# Nanobody variants against a tick transposon protein

The target is a transposon protein from the tick Haemaphysalis longicornis, and the sequence used may be a single domain of it.

Target sequence: MSRRLFPPPHPKLNRAKAVSLRLLQTGTYPCLAVLHEVYPEVYRDDACPSCRQTSTLAHMLWECGSACPKFSKEEWDSLLRSPALDKQILAVRRARDRTGGLDLPVPTWVSRVRDELASSPDPQ

Starting nanobody (VHH): QLQLVESGGGLVQAGGSMRLSCAASGTIDNYLVGWHRQAPGKQRELVAKIFLDVINYDDSVKGRFTISRDNTKNTVYLQMNSLKVEDTAVYYCAAIDPEYYYRTYWGQGTQVTVSS

Backbone model:
Amino acid sequence: MSRRLFPPPHPKLNRAKAVSLRLLQTGTYPCLAVLHEVYPEVYRDDACPSCRQTSTLAHMLWECGSACPKFSKEEWDSLLRSPALDKQILAVRRARDRTGGLDLPVPTWVSRVRDELASSPDPQ
Amino acid sequence: QLQLVESGGGLVQAGGSMRLSCAASGTIDNYLVGWHRQAPGKQRELVAKIFLDVINYDDSVKGRFTISRDNTKNTVYLQMNSLKVEDTAVYYCAAIDPEYYYRTYWGQGTQVTVSS
């Protein structure tokens, strides 16, 4: 019988990564396709930087033929369903690197970028 | 830098078996690891890959080849059974760190020659 639930964030996963993992599990992780739809004056282009197809979450995570490495949907699903700390970190980092993740600016993105640049001297 | 070293190639008669090994200089348990081959005059092609518990094979080798790994030895294997002359090629191990996707590590290759 197949499982339909995702594992909870691992207890040692930091809060930012735990939030990101929950967004990936619910399919609500930020991507350019959604940001372009919601904020068209800020995000005027929703094309994948590698192949120019629409940057949906599915495209960025397992459909893009130009991605290296290209995960299959089965490989991505296996990673996302793992309860192991190192696998959850990998899933979150991969998603961030492919999409920009929670670092993508929203309507106040200038203030967010300024806050990140002026914060700790020890970057995350 | 991760280093990969293939071994186990050589000459084998058609219908025979051979096992290739890819020994890594460090942990590869989160890497996407694959075996590729390049026959004379042909482009390199993916033969088999493994990531976590997900395994994929090229159709030409399904049922004959088995990829496996031993994470305690940082080693990936390719068990090749029912070998055909068409399997003659240089076999390469490749590993890709999915966090740093611009880094693909290749071994030097090992020759597999299948004679009739």
């Amino acid at each position: 019988m197949s499982r339909r639930l995702f594992p909870p964030p691992h207890p040692k996963l930091n809060r930012a990564k735990a939030v990101s993992l929950r967004l990936l599990q619910t399919g609500t992780y930020p991507c350019l396709a959604v940001l372009h739809e919601v904020y068209p004056e800020v995000y005027r282009d929703d094309a994948c930087p590698s192949c120019r197809q629409t940057s949906t979450l599915a495209h960025m995570l397992w459909e893009c033929g130009s991605a290296c490495p290209k995960f299959s949907k089965e490989e991505w699903d296996s990673l996302l369903r793992s309860p192991a700390l190192d696998k959850q970190i990998l899933a979150v980092r991969r998603a961030r690197d492919r999409t920009g993740g929670l670092d993508l600016p929203v309507p106040t993105w200038v203030s967010r970028v300024r806050d990140e640049l002026a914060s700790s001297p020890d970057p995350q | 830098q991760l280093q990969l070293v293939e071994s186990g190639g050589g000459l084998v008669q058609a219908g025979g078996s051979m096992r290739l090994s890819c020994a890594a200089s460090g942990t590869i348990d989160n890497y996407l690891v694959g075996w590729h081959r390049q026959a004379p005059g042909k482009q390199r092609e993916l033969v088999a890959k493994i990531f976590l518990d997900v395994i994929n094979y090229d159709d030409s080798v399904k049922g004959r080849f088995t990829i496996s790994r031993d994470n305690t030895k940082n080693t990936v294997y390719l068990q090749m059974n029912s070998l055909k002359v068409e399997d003659t090629a240089v076999y390469y191990c490749a590993a890709i760190d999915p966090e740093y996707y611009y880094r693909t590590y290749w071994g030097q290759g090992t020759q597999v020659t299948v004679s009739s």

The site on the target combines a loop (Pro69, Lys70, Phe71) with a helical surface, where nonpolar Leu79 and Leu90 lie among Glu74, Glu75, Ser78, Asp86, Lys87, Arg93 and Arg94. Numbering is sequential along each chain and follows no antibody scheme. Every structure and effect reported here is a computed prediction, not a measurement. Each candidate is made from the running best, initially the starting nanobody, and compared with it.

## CDR1 and CDR2 at the target's loop and helices

The first candidate carries L32Q in CDR1, where the leucine rests against target Pro69 and Phe71. It scores above the start and becomes the running best. Gln32 forms hydrogen bonds with target Glu75 and the backbone of Lys70, which suggests that a polar amide suits these partners better than a hydrocarbon does.

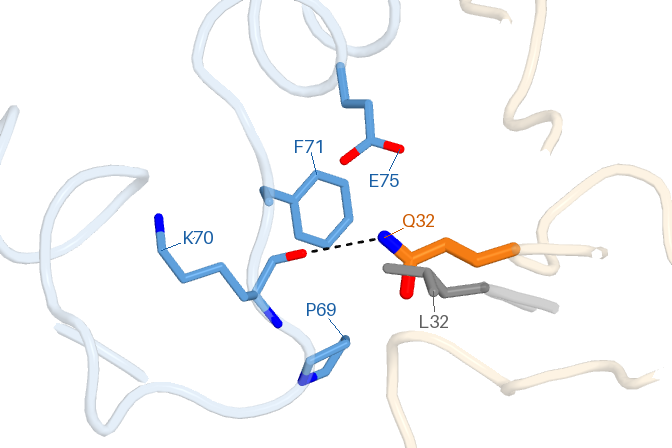
L32Q, with the old side chain in gray, the new in orange, and target Pro69, Lys70, Phe71 and Glu75 in blue. Each close-up shows one of several predicted models, with close polar atoms joined by dashes; some don't hold up in repeat predictions, and the text doesn't count them.

F51L replaces a CDR2 ring that lies against target Phe71, Glu75 and Leu79. Predicted binding is greatly reduced, and the nanobody cannot be placed reliably. Leucine is also nonpolar, but probably lacks the broad, flat face needed to cover this patch.

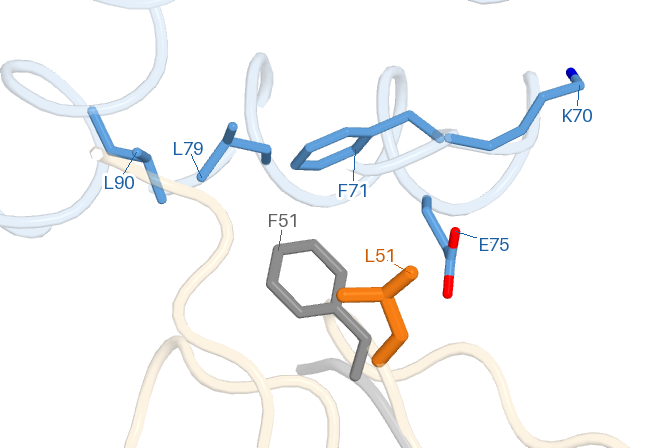
F51L laid onto the earlier design's pose, with target Phe71, Glu75, Leu79 and Leu90.

D29Y changes a CDR1 aspartate that sits near another negative charge, target Asp86. The candidate scores far below the running best and has no dependable bound arrangement. Any relief from repulsion appears to be outweighed, perhaps by the ring's bulk or by the loss of an acid near target Lys87.

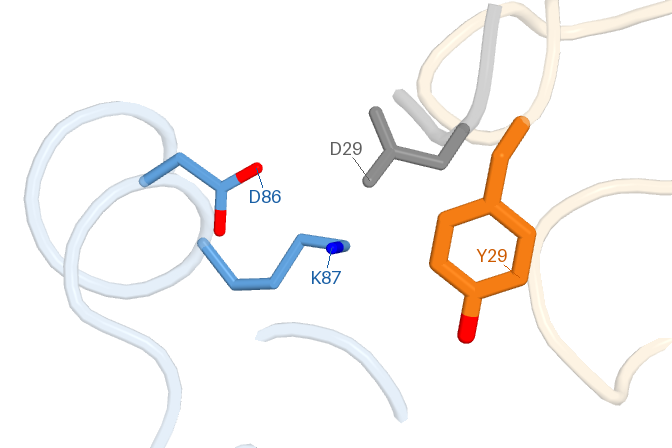
D29Y beside target Asp86 and Lys87.

F51N puts a small amide in place of the ring contacting target Phe71, Glu75 and Leu79. This edit is expected to reduce affinity sharply. The binding geometry is uncertain, but asparagine is plausibly too short and too polar for a largely hydrophobic surface.

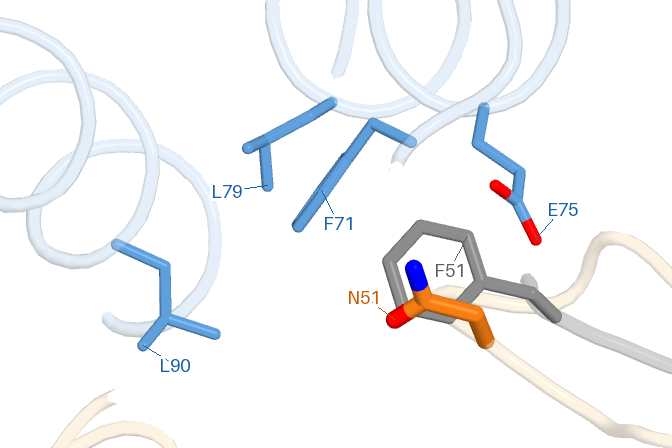
F51N with target Phe71, Glu75, Leu79 and Leu90.

The next candidate pairs D29E with Y102F. Binder Asp29 is close to target Asp86, while Tyr102 in CDR3 has no consistent contact. Predicted binding is improved, and both edits are carried forward. Glu29 remains near Asp86, but its longer side chain lies along target Lys87 and forms a salt bridge with it. Phe102 still has no regular partner. The salt bridge is a plausible cause, although this comparison cannot separate the two edits.

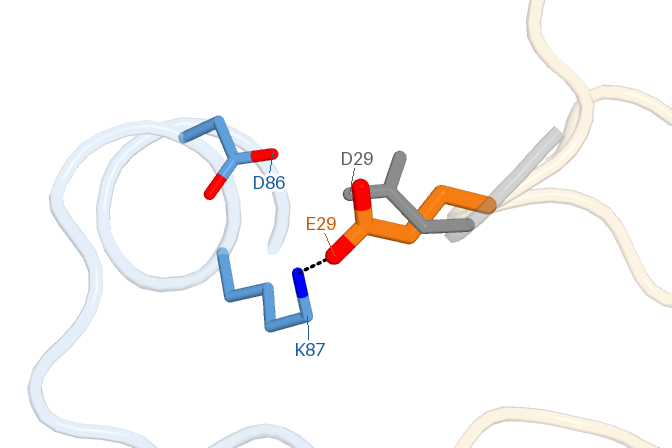
D29E beside target Asp86 and Lys87.

F51W enlarges the aromatic side chain that meets target Phe71, Glu75 and Leu79. The result falls far below the running best, with no trustworthy placement on the target. Aromatic character alone seems insufficient, and the double ring may be too large for the space phenylalanine fills.

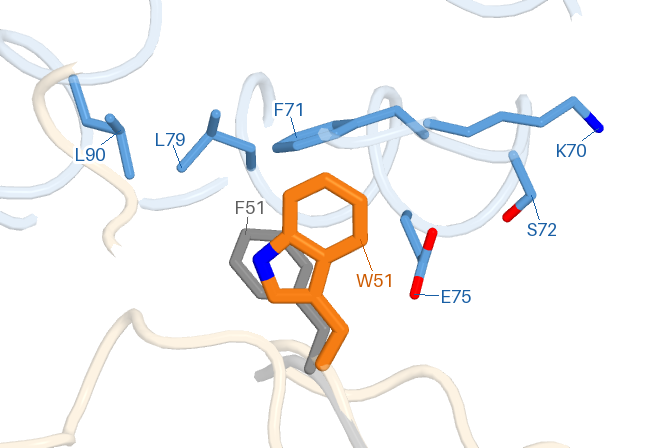
F51W laid onto the earlier design's pose, with target Phe71, Ser72, Glu75 and Leu79.

E29Y and V54N come together, altering the glutamate paired with target Lys87 and a CDR2 valine that rests on target Glu74 and Glu75. Predicted binding is strongly reduced, and the complex is poorly defined. Tyrosine at position 29 has already fared badly alone and could account for this, so the effect of Asn54 remains unknown.

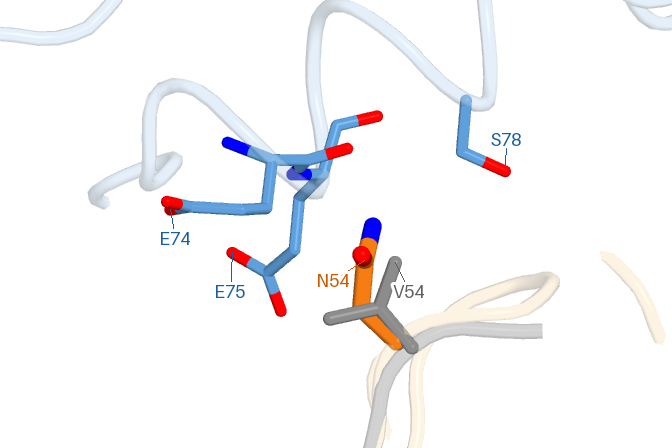
V54N laid onto the earlier design's pose, with target Glu74, Glu75 and Ser78.

## Around target Phe71, Leu79 and Leu90

P98I edits a CDR3 proline that touches target Phe71 and Leu90. The candidate scores below the running best. Ile98 keeps both contacts and adds a backbone hydrogen bond to target Arg94, but neighboring binder Glu99 leaves Leu90 and approaches the like-charged target Asp97. Proline's rigid ring may help hold this part of CDR3 in position.

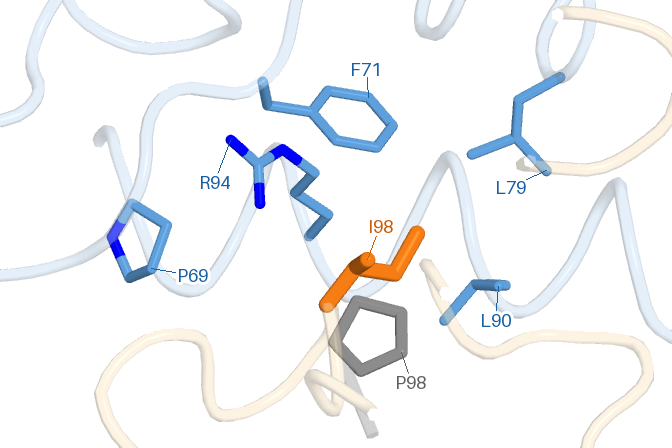
P98I with target Phe71, Leu90 and Arg94.

In CDR2, L52Y replaces a leucine nestled against target Ser78, Leu79 and Lys87. A large reduction in affinity is expected. Of these partners, Tyr52 retains only Lys87, and binder Glu29 loses its contacts there, salt bridge included. Hydrogen bonds appear from binder Lys49 to the backbone of target Lys70 and from binder Asn56 to target Ser72, suggesting that the bulky ring shifts the nanobody into a poorer fit.

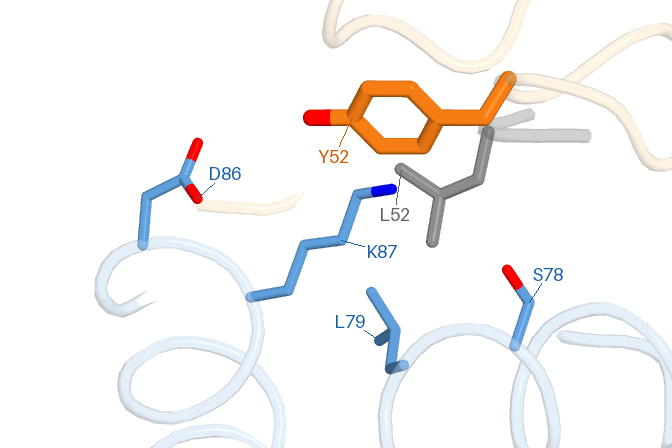
L52Y with target Ser78, Leu79, Asp86 and Lys87.

L52V shortens the same leucine at target Ser78, Leu79 and Lys87. It scores far below the running best. Val52 reaches only Lys87, and binder Glu29 no longer lies snugly along that lysine. Since both a larger and a smaller residue give up Ser78 and Leu79, the shape of leucine probably matters.

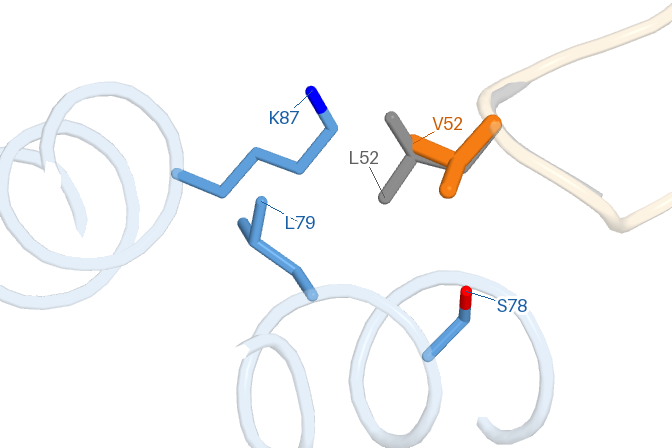
L52V with target Ser78, Leu79 and Lys87.

Q32R changes the glutamine that lies against target Pro69 and Phe71 and hydrogen-bonds to Glu75 and the Lys70 backbone. Predicted binding is much reduced. Arg32 keeps the backbone bond and forms a salt bridge with Glu75, but loses the close fit to Pro69 and Phe71. The longer, charged group may be hard to accommodate here, even with an acidic partner.

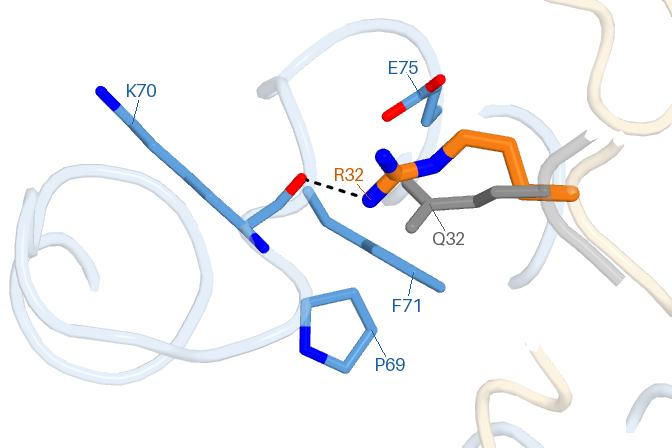
Q32R with target Pro69, Lys70, Phe71 and Glu75.

## CDR3 and its surroundings

P98G removes the ring that contacts target Phe71 and Leu90. The edit is expected to reduce affinity. Gly98 only grazes those residues, and probably loosens the loop as well. Together with the isoleucine result, this suggests that proline supplies both nonpolar contact and backbone restraint.

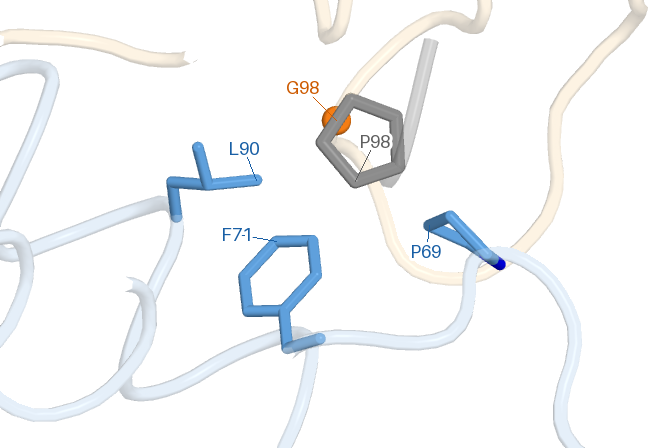
P98G with target Pro69, Phe71 and Leu90.

Y101N alters a CDR3 tyrosine that makes no sustained contact with the target. This candidate scores above the running best and takes its place. Asn101 makes no such contact either, but adjacent Phe102 now settles against target Pro69, Lys70 and Phe71. The benefit is probably indirect, with the smaller residue letting the loop present its neighbor to the target.

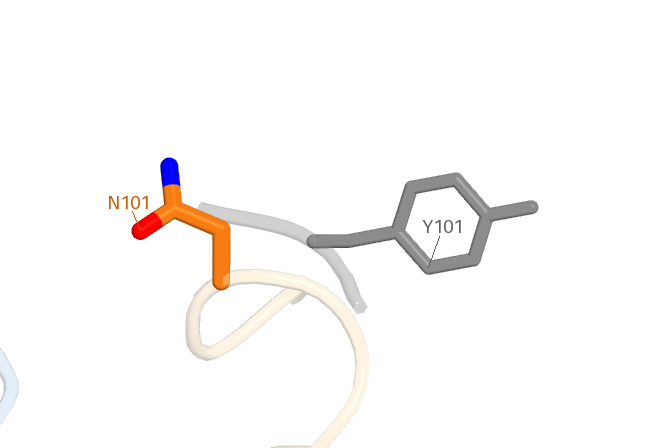
Y101N, with no target residue close enough to be drawn.

E99G strips away a side chain that leans on target Leu90 and forms a salt bridge with Arg93. Predicted binding is reduced. Gly99 makes only faint contact with target Leu90, Arg93 and Asp97. Binder Asn30 gains contact with Leu90, but binder Phe102 comes away from the target loop. Both the missing charge pair and a more mobile CDR3 may contribute.

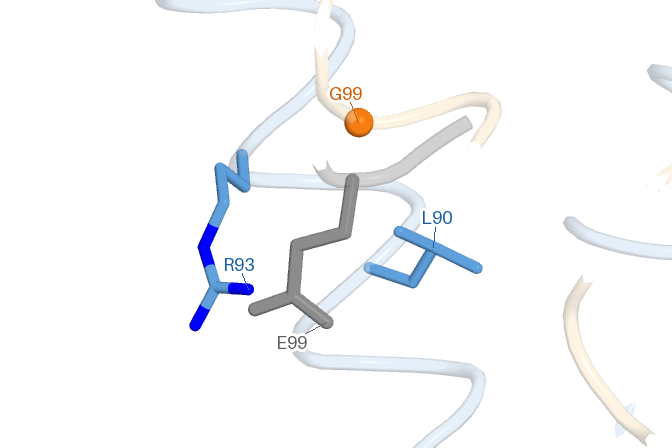
E99G with target Leu90 and Arg93.

V54L with E99K enlarges the valine beside target Glu74 and Glu75 and reverses the charge of the residue at target Leu90 and Arg93. The pair scores far below the running best, and no reliable binding mode emerges. Repulsion between the new lysine and Arg93 is a reasonable explanation, though crowding by binder Leu54 cannot be excluded.

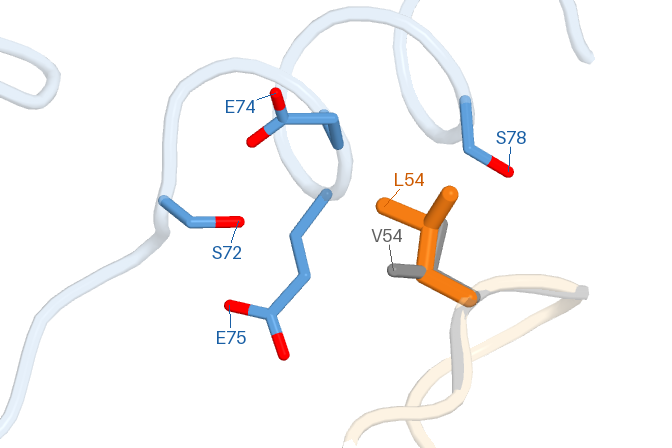
V54L laid onto the earlier design's pose, with target Ser72, Glu74, Glu75 and Ser78.

## Around target Ser78, Asp86 and Lys87

E29D and D53L shorten the glutamate at target Lys87 and replace a CDR2 aspartate that hydrogen-bonds to target Ser78. Together they are expected to reduce affinity greatly. Asp29 keeps the salt bridge but not the close packing with Lys87, Leu53 scarcely reaches Ser78, and binder Asn30 moves against target Lys87 and Leu90. The lost hydrogen bond and the shorter acid could each play a part.

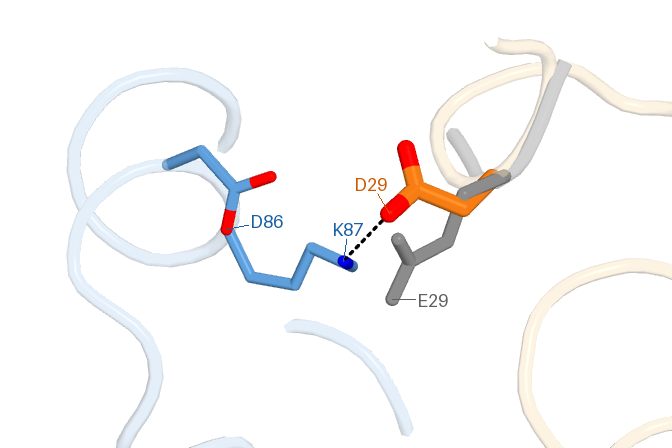
E29D beside target Asp86 and Lys87.

N30Y and F51V change a CDR1 asparagine that hydrogen-bonds to target Asp86 and Lys87, and the ring covering target Phe71, Glu75 and Leu79. Predicted binding is severely reduced, leaving the nanobody's position uncertain. Earlier edits at position 51 suggest that losing phenylalanine could be enough, so little can be concluded about Tyr30.

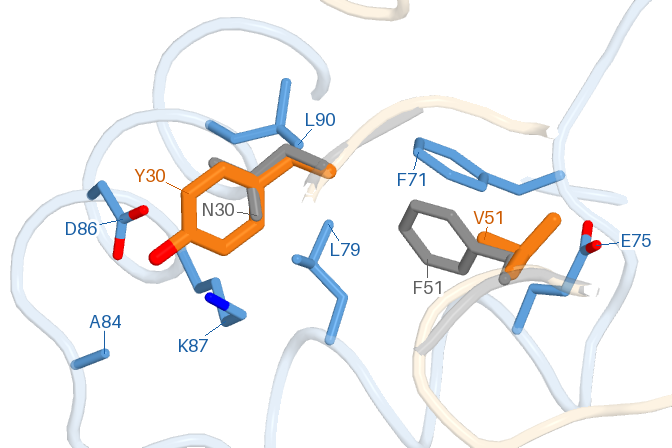
F51V and N30Y laid onto the earlier design's pose, with target Phe71, Glu75, Leu79, Asp86 and Lys87.

E29Q neutralizes the glutamate that sits near target Asp86 and pairs with Lys87. The candidate scores below the running best. Gln29 gains a hydrogen bond to Asp86 but loses its contacts with Lys87. Because the two side chains are similar in size, attraction to the lysine appears to be worth more than avoiding the nearby acid.

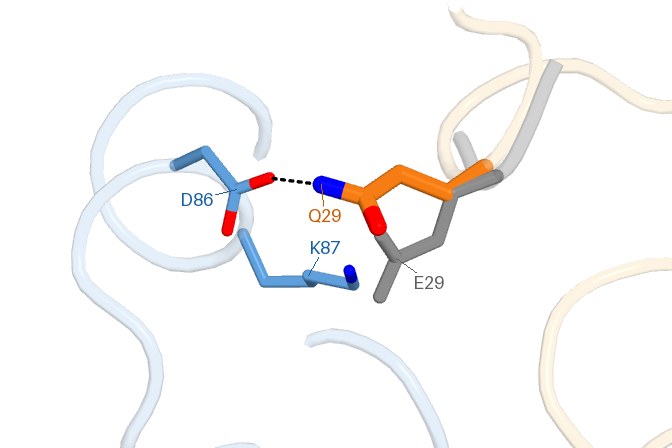
E29Q beside target Asp86 and Lys87.

## CDR3 at the target loop

F102Y restores a hydroxyl to the ring that now contacts target Pro69, Lys70, Phe71 and Arg94. Predicted binding is reduced. Tyr102 instead lies against target Cys68 and Pro69 and hydrogen-bonds to Asp97, while binder Tyr100 gains packing and a hydrogen bond with target Arg93. The hydroxyl seems to draw the ring away from Phe71. This single edit supports phenylalanine at position 102, at least alongside Asn101.

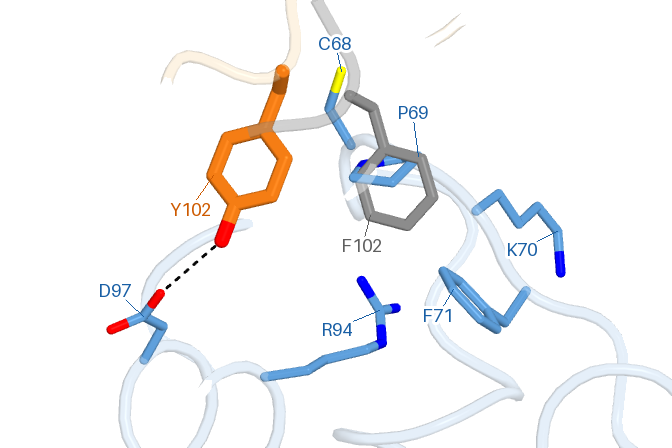
F102Y with target Cys68, Pro69, Lys70, Phe71, Arg94 and Asp97.

## The whole interface

The best design overall is the Y101N candidate, which also carries D29E, L32Q and Y102F. It scores far above the start, and its interface is predicted with confidence.

Final sequence: QLQLVESGGGLVQAGGSMRLSCAASGTIENYQVGWHRQAPGKQRELVAKIFLDVINYDDSVKGRFTISRDNTKNTVYLQMNSLKVEDTAVYYCAAIDPEYNFRTYWGQGTQVTVSS

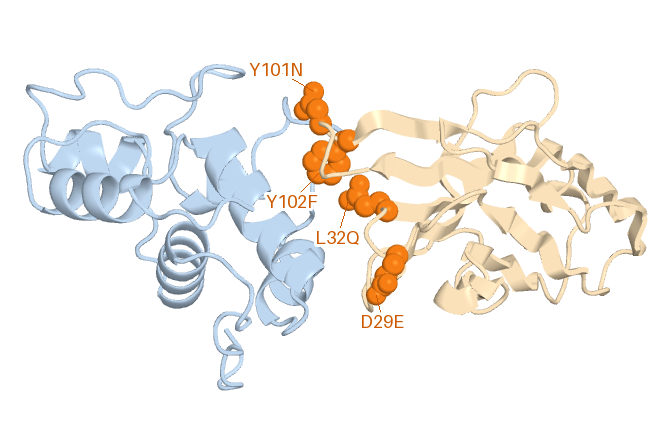
The final complex, with the target in pale blue, the binder in pale orange and side chains that differ from the start as orange spheres.

The predictions favor a closely fitted nonpolar center in CDR2, with binder Phe51 against target Phe71, Glu75 and Leu79, and binder Leu52 against target Ser78, Leu79 and Lys87. In CDR3 they favor proline at 98, phenylalanine at 102 against the target loop, and asparagine over tyrosine at 101.

Around this center, the preferred polar residues are a neutral glutamine at 32 for target Glu75 and the Lys70 backbone, and glutamates at 29 and 99 for target Lys87 and Arg93, respectively. Binder Asn30, Asp53 and Val54 also make contacts, but are edited only in combination, so their individual requirements remain open.

The predictions disfavor larger or smaller side chains at 51 and 52, tyrosine at 29, arginine at 32, and loss of the negative charge at 29 or 99. Across these modelled complexes, an added hydrogen bond or salt bridge often fails to repay the loss of well-fitted packing or an existing charge pair.